The target was a cupin domain-containing protein from Pseudomonadota.

Target sequence: MQPLKQNLDTSGMAEIGSVANLGAEVLAGDPQATAKFVVGGPESALAVGLFGSTEGIFRVNYPFSEHATLLSGSLTLKNETTGVEATFAPGDSWFIAKGEVIVFNVANAFVKHYLSVA

Starting binder sequence: MTKKELEKLAKKLAEGAEELTKDEIIKFIEENKEELKPLEDSPVYQKVYIYYLIYTDPELAARII

Structure prediction before any mutation:
Amino acid sequence: MQPLKQNLDTSGMAEIGSVANLGAEVLAGDPQATAKFVVGGPESALAVGLFGSTEGIFRVNYPFSEHATLLSGSLTLKNETTGVEATFAPGDSWFIAKGEVIVFNVANAFVKHYLSVA
Amino acid sequence: MTKKELEKLAKKLAEGAEELTKDEIIKFIEENKEELKPLEDSPVYQKVYIYYLIYTDPELAARII
Repeated sequence: MQPLKQNLDTSGMAEIGSVANLGAEVLAGDPQATAKFVVGGPESALAVGLFGSTEGIFRVNYPFSEHATLLSGSLTLKNETTGVEATFAPGDSWFIAKGEVIVFNVANAFVKHYLSVA
Repeated sequence: MTKKELEKLAKKLAEGAEELTKDEIIKFIEENKEELKPLEDSPVYQKVYIYYLIYTDPELAARII
């Protein structure tokens, strides 16, 4: 059993530079990514991790499905595939289906935890 | 030795020497898989490994988002 608490320590996250390094398209600002693997990793069928970004706007094509929960900061997501748009506070969750195109609008630097399914 | 080399590569990435370190990172990860297993939970390892994926499998790297 692996706890994923709202107060979990995020100080050990790797600093990755621009979200563009991970394949995102930067639309505004210069959002800087952080990441941590918790259970498995990107090569696993099921992966649990942390991801964070500083303020900015970026677009992501999702080649996998993901359930995520916001730990800190604020985040607005627009699903360009479905037209759904929502703003999330810490404790809120969302789901992204494989193949969807998502715009992240980061008003305040955020951290999420996620379950990713290949 | 493996931990020191890992820290050296992470420092080079932080200094913006990404093009100069690409081949070093690929070679280092691929040649030291067994020796790196005990370090897999460290932020230093994870940073270097993420850059390895950026260089060798960008679709997998995107899964980190």

All structures and binding outcomes described here were predicted by computation, not measured.

The first step paired P43V with L60K, and the variant's affinity was estimated to be close to that of the starting design. In the binder's third helix, Pro43 had rested on target Gly12, whereas valine reached target Met13, Ala14 and Lys36. In its fourth helix, Lys60 gave up leucine's contact with target Pro42 but formed a salt bridge with target Glu43. Binder Tyr49 also slipped off target Phe37. Gains and losses may have cancelled, and the starting sequence remained the working design.

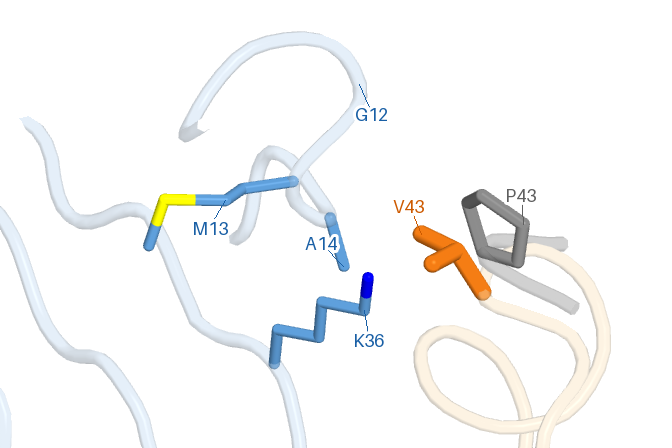
P43V is shown beside target Gly12, Met13, Ala14 and Lys36, with the old side chain in gray, the new one in orange and target residues in blue. The close-ups each come from a single predicted structure, whose polar contacts are dashed; only those that persist from model to model count as bonds in the text.

Next came I50R with E59A, which greatly worsened predicted binding. Binder Ile50 had nestled against target Ile16 and Phe37, while binder Glu59 had no lasting contact. The variant could not be placed reliably on the target, so its contacts were unknown. The likeliest problem was arginine's charge, which is costly to bury among hydrophobic side chains.

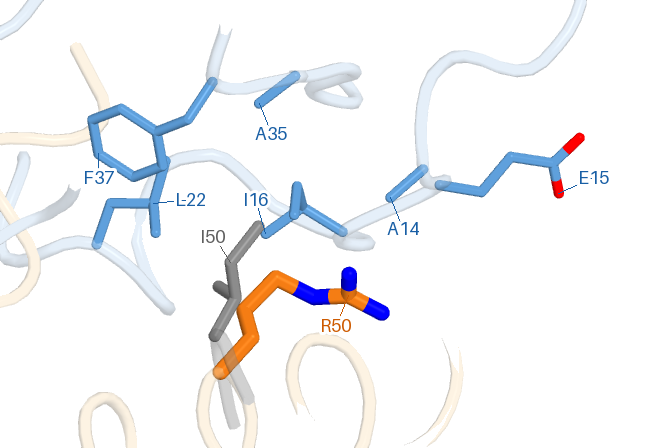
I50R is shown with target Ile16, Leu22, Ala35 and Phe37.

Carrying P43Q, I50Y, E59I and R63W, the binder was predicted to bind far worse than the working design. Again, no dependable bound arrangement emerged. Binder Arg63 had hydrogen-bonded to the target backbone at Pro42, Ser44, Ala45 and Ser116, a network that tryptophan is poorly equipped to reproduce. Tyrosine at binder position 50 may also have crowded target Ile16 and Phe37, but the effects could not be separated.

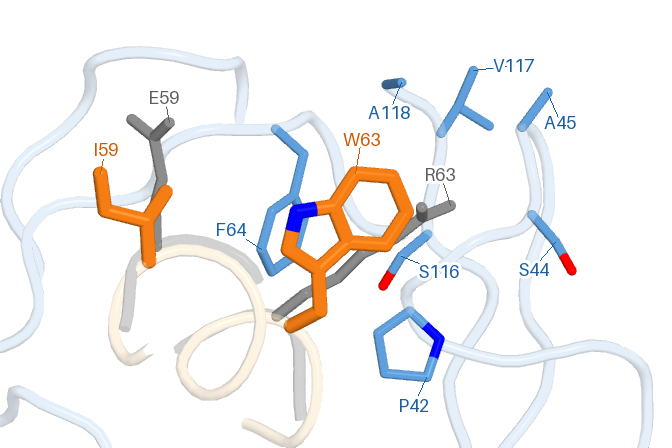
R63W and E59I are shown with target Pro42, Ser44, Phe64 and Ser116.

The affinity of the I64Y and I65W variant was estimated to be far below that of the working design. Both larger side chains kept their old partners. Binder Tyr64 added target Ala35, and binder Trp65 added target Val19, Ala24, Phe58 and Tyr62. However, binder Gln46 and Tyr49 stopped leaning on target Phe37, and binder Lys47 lost its hydrogen bond to the backbone of target Glu15. Extra bulk at the binder's tail may have displaced its third helix, gaining local contact at the expense of overall fit.

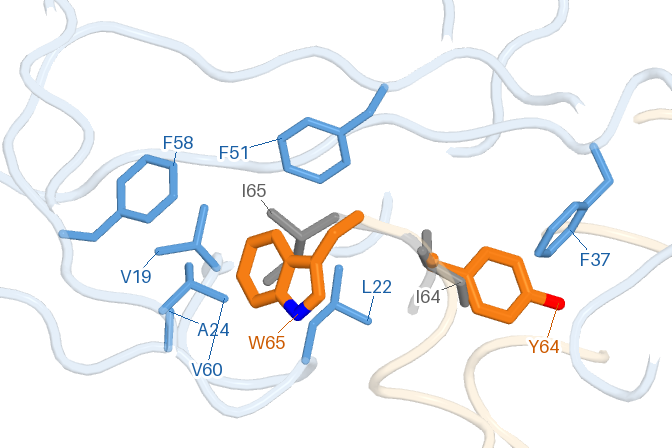
I65W and I64Y are shown with target Leu22, Phe37, Phe51 and Val60.

The following step combined L20G, S42E, P43K and A62I, which improved predicted binding. Binder Lys43 kept proline's contact with target Gly12 and extended along Met13 and Ala14. Binder Ala62 had only grazed target Leu22 and Phe64, whereas Ile62 lay against target Pro63 and formed a hydrogen bond between its own backbone and that of target Leu22. Binder positions 20 and 42 had no persistent contact before or after. The longer side chains at 43 and 62 plausibly broadened the interface, though neither was tested alone. All four changes entered the working design.

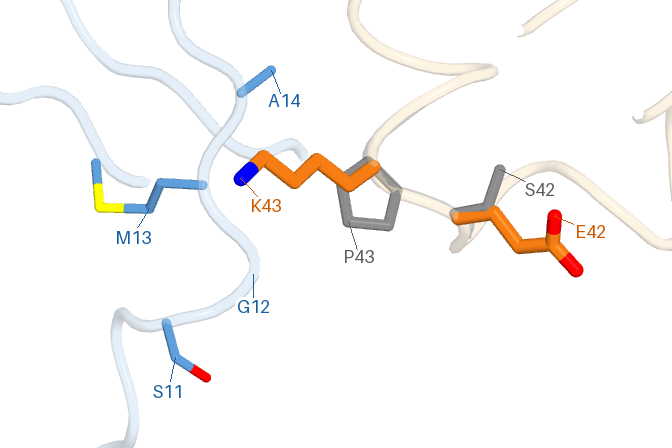
P43K and S42E are shown with target Ser11, Gly12, Met13 and Ala14.

With Q46Y, Y49N, I50W and R63M, the binder was expected to bind much more weakly than the working design. Its position on the target became uncertain. Binder Gln46, Tyr49 and Ile50 had all gathered around target Phe37, and methionine lacked the hydrogen-bond donors of binder Arg63's side chain. The changes probably disturbed both contacting helices at once.

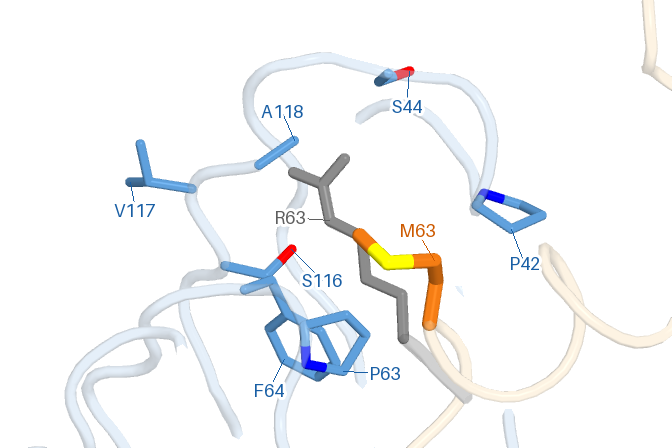
R63M is shown with target Pro42, Ser44, Phe64 and Ser116.

For Q46M, Y51S, I62V and R63K together, estimated affinity was far lower than the working design's. Binder Tyr51 had covered target Ile16 and hydrogen-bonded to its backbone and to target Asn21, but the short serine held no contact. Binder Met46 lost glutamine's bond to the backbone of target Phe37. Binder Lys63 still bonded to target Pro42 and Ser44, but no longer to Ala45 or Ser116. Since binder Val62 preserved isoleucine's contacts, the other three changes seemed the likelier causes.

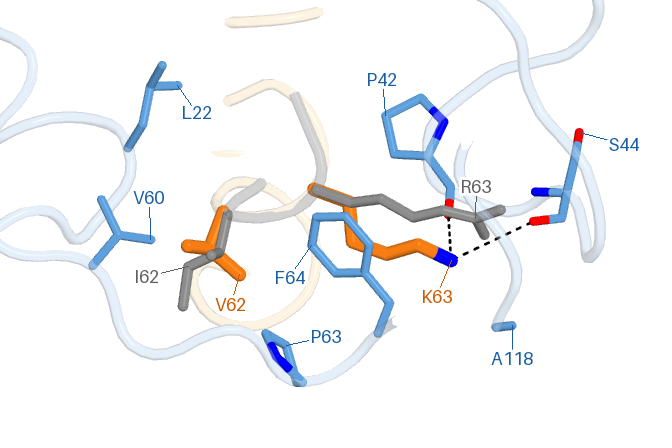
R63K and I62V are shown with target Leu22, Pro42, Ser44 and Pro63.

Then came E18Y with D57S, which strengthened predicted binding. Neither binder position 18, in the second helix, nor 57, in a loop, engaged the target consistently before or after. Elsewhere, binder Ile62 gained contact with target Val60, and binder Leu60 lost contact with target Glu43. These small shifts did not explain the improvement, which may have been an indirect effect on the binder's shape or its reduced negative charge. Both changes were carried forward.

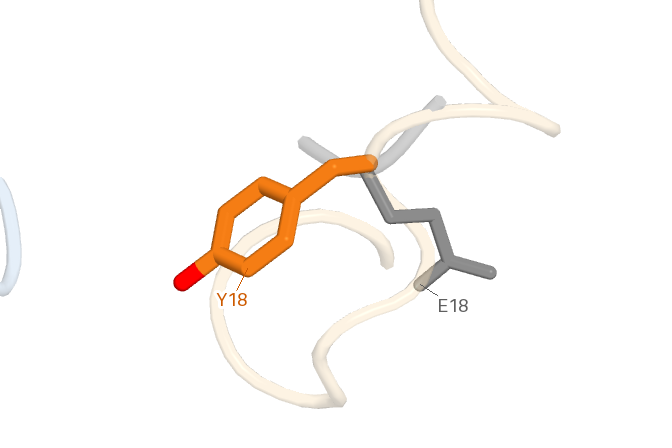
E18Y is shown with no target residue near enough to be drawn.

Bearing Y49R, L60Y, R63S and I65N, the binder was predicted to bind far worse than the updated working design. Binder Arg49 lost tyrosine's hydrogen bond to target Glu43, and binder Tyr60 met target Phe64 in place of Pro42. Binder Ser63 retained only Phe64 from arginine's target partners. At the tail, Asn65 gained a backbone hydrogen bond to target Tyr62 but let go of target Leu22 and Phe104, suggesting that a polar side chain suited this oily patch poorly.

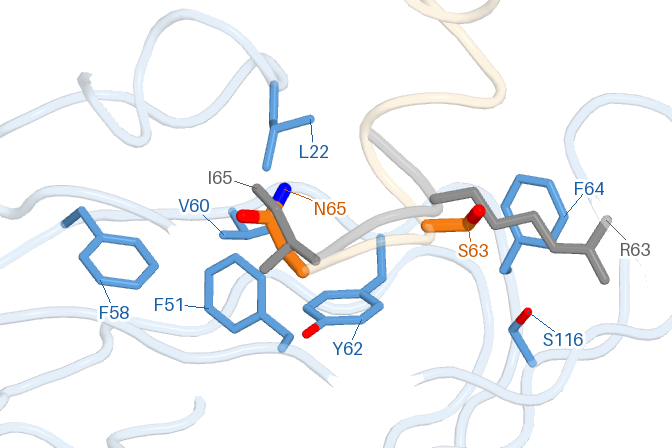
I65N and R63S are shown with target Leu22, Phe51, Tyr62 and Phe64.

The Y51L and I64L variant had a much lower estimated affinity than the working design. Binder Leu64 touched target Leu22, Phe37 and Pro42 just as isoleucine had, while binder Leu51 kept none of tyrosine's interactions with target Ile16 and Asn21. That pointed toward position 51, although leucine's different branching at 64 could also have mattered.

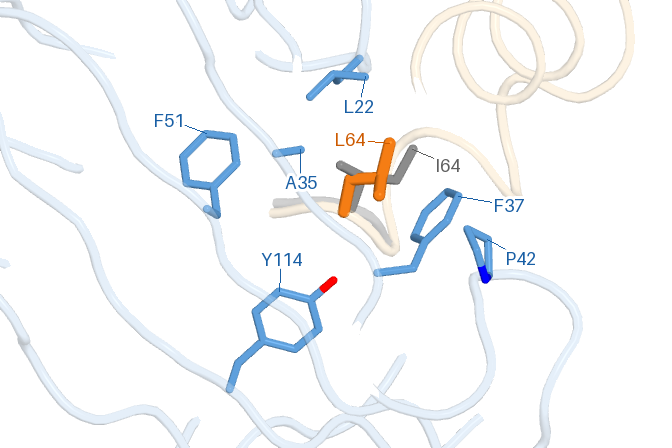
I64L is shown with target Leu22, Phe37 and Pro42.

Another step joined Y51P to I54M, which sharply weakened predicted binding. Binder position 51 again lost its hold, and binder Met54 kept target Asn21 but not Leu22. Binder Lys43 also withdrew from target Met13 and Ala14. Proline cannot donate the backbone hydrogen bond that a helix relies on, so distortion of the third helix may have compounded the loss of tyrosine.

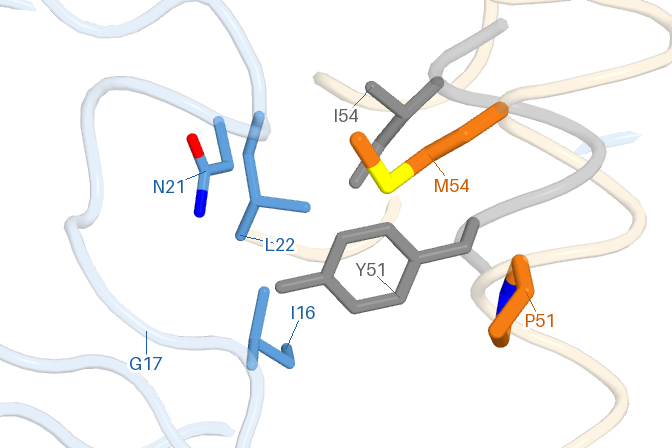
I54M and Y51P are shown with target Ile16, Gly17, Asn21 and Leu22.

Carrying P38Q and Y51F, the binder was modelled as binding far less well than the working design. Binder position 38, in the second helix, had no regular target partner in either form. Phenylalanine differs from tyrosine only by a missing hydroxyl, yet binder Phe51 lost the contact with target Ile16 along with the hydrogen bonds. The hydroxyl may therefore have held the ring in place, though removing binder Pro38 could have had its own cost.

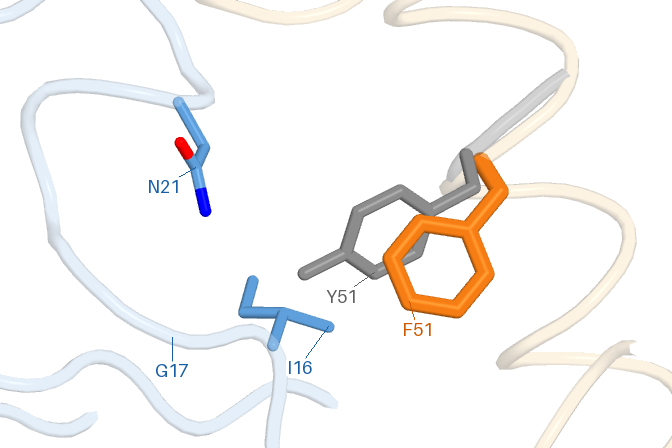
Y51F is shown with target Ile16, Gly17 and Asn21.

With K43V and Q46E, affinity was estimated to fall far short of the working design's. Binder Val43 kept target Gly12 but lost Met13 and Ala14. Binder Glu46 preserved glutamine's interactions with target Phe37 and also touched target Lys36, while binder Tyr51 lost its bond to target Asn21. Valine at 43 had been tolerated in the first step, in place of proline. Here, giving up lysine or adding a charge at 46 may have hurt, but the contacts only partly explained so large a drop.

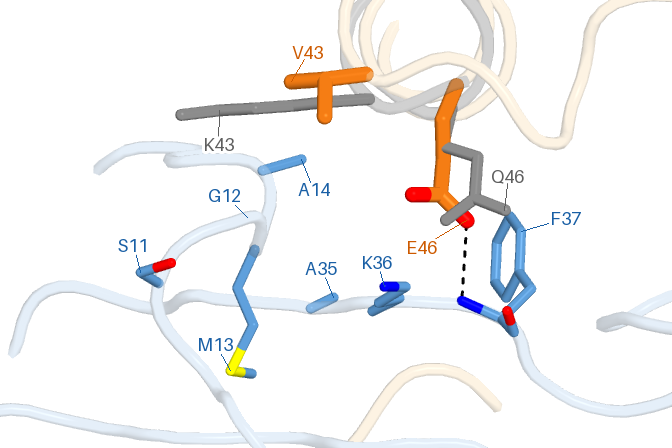
K43V and Q46E are shown with target Gly12, Met13, Ala14, Lys36 and Phe37.

Next were Q46Y and R63Y, which made predicted binding much worse. Binder Tyr46 maintained the interactions with target Phe37 and added target Lys36. Binder Tyr63 lay against target Pro42, Pro63, Phe64 and Ala118 but made none of arginine's hydrogen bonds, and covering that surface was apparently a poor substitute. Binder Tyr51 also lost its bond to target Asn21, and binder Leu60 left target Pro42.

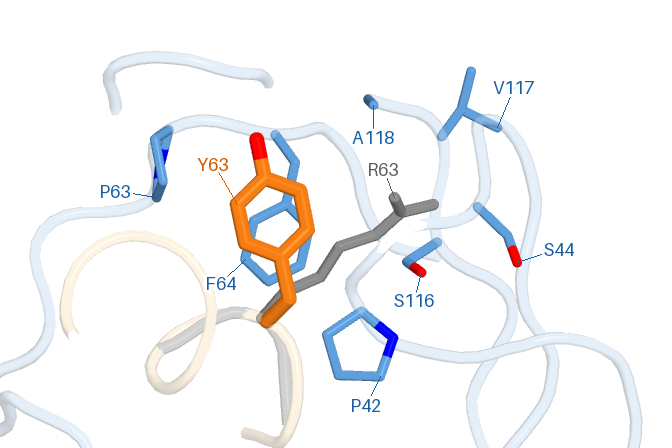
R63Y is shown with target Pro42, Ser44, Phe64, Ser116 and Ala118.

With I62F and I64Y, the binder was expected to bind far more weakly than the working design. Binder Phe62 added target Phe64 but lost the backbone bond to target Leu22. Binder Tyr64 added target Ala35 and a backbone hydrogen bond to target Tyr114. Meanwhile, binder Gln46, Tyr49 and Ile50 all stopped pressing against target Phe37. This echoed the earlier I64Y variant, suggesting that a large ring at 64 pushed the third helix aside.

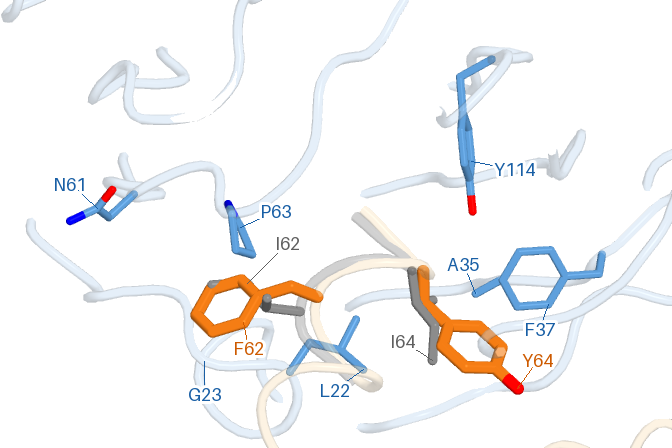
I64Y and I62F are shown with target Leu22, Ala35, Phe37, Pro63 and Tyr114.

The Y55F and L60K variant's estimated affinity was about level with the working design's. Binder position 55 made no sustained contact with either ring. As before, binder Lys60 exchanged contact with target Pro42 for a salt bridge to target Glu43, and this time binder Arg63 lost its bond to the backbone of target Pro42. Salt bridges compete with water and often yield little net gain, which may explain the even trade. Neither change was kept.

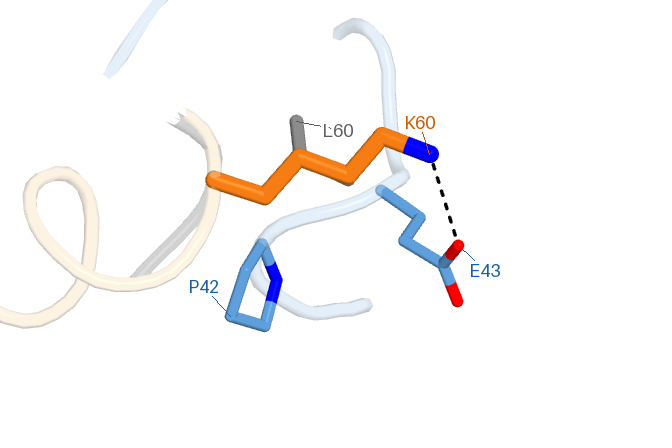
L60K is shown with target Pro42 and Glu43.

The best design overall carried E18Y, L20G, S42E, P43K, D57S and A62I. It was predicted to bind far better than the starting design, with a confidently modelled interface.

Final binder sequence: MTKKELEKLAKKLAEGAYEGTKDEIIKFIEENKEELKPLEDEKVYQKVYIYYLIYTSPELAIRII

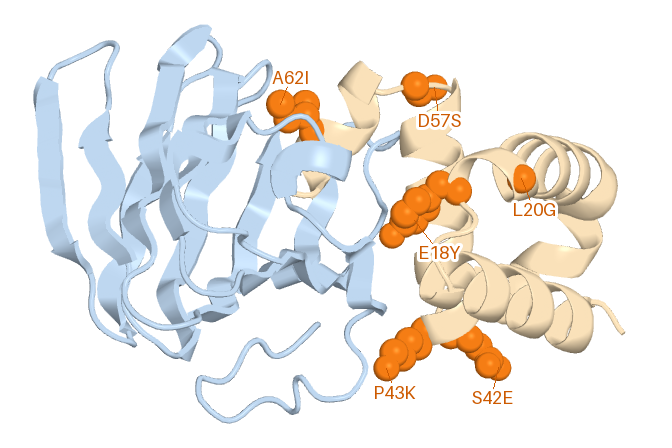
The final complex is shown with the target in pale blue, the binder in pale orange and side chains that differ from the start as orange spheres.

Because changes always came in groups, the preferences at individual positions remained inferences. The predictions favored a hydrophobic center built from moderately sized, branched side chains: binder Ile50 against target Ile16 and Phe37, binder Ile54 against target Leu22, binder Ile64 against target Leu22, Phe37 and Pro42, and binder Ile65 against target Leu22, Phe51, Val60 and Phe104.

Around that center, they favored specific hydrogen bonds, many to the target's backbone. Binder Tyr51 linked to target Ile16 and Asn21, binder Arg63 to target Pro42, Ser44 and Ser116, and binder Gln46 to target Phe37. Every variant replacing any of these was predicted to bind far worse, even when the substitute was chemically similar. Binder Lys47 and Tyr49 added bonds to target Glu15 and Glu43, respectively. A long lysine at binder position 43 and a branched isoleucine at 62 accompanied better predicted binding, while 60 accepted leucine or lysine.

The predictions disfavored charge or aromatic bulk at binder position 50, large rings at 62 through 65, a polar side chain at 65, and anything tried in place of Tyr51 or Arg63. New contacts did not make up for loosening the third helix's hold on target Ile16 and Phe37.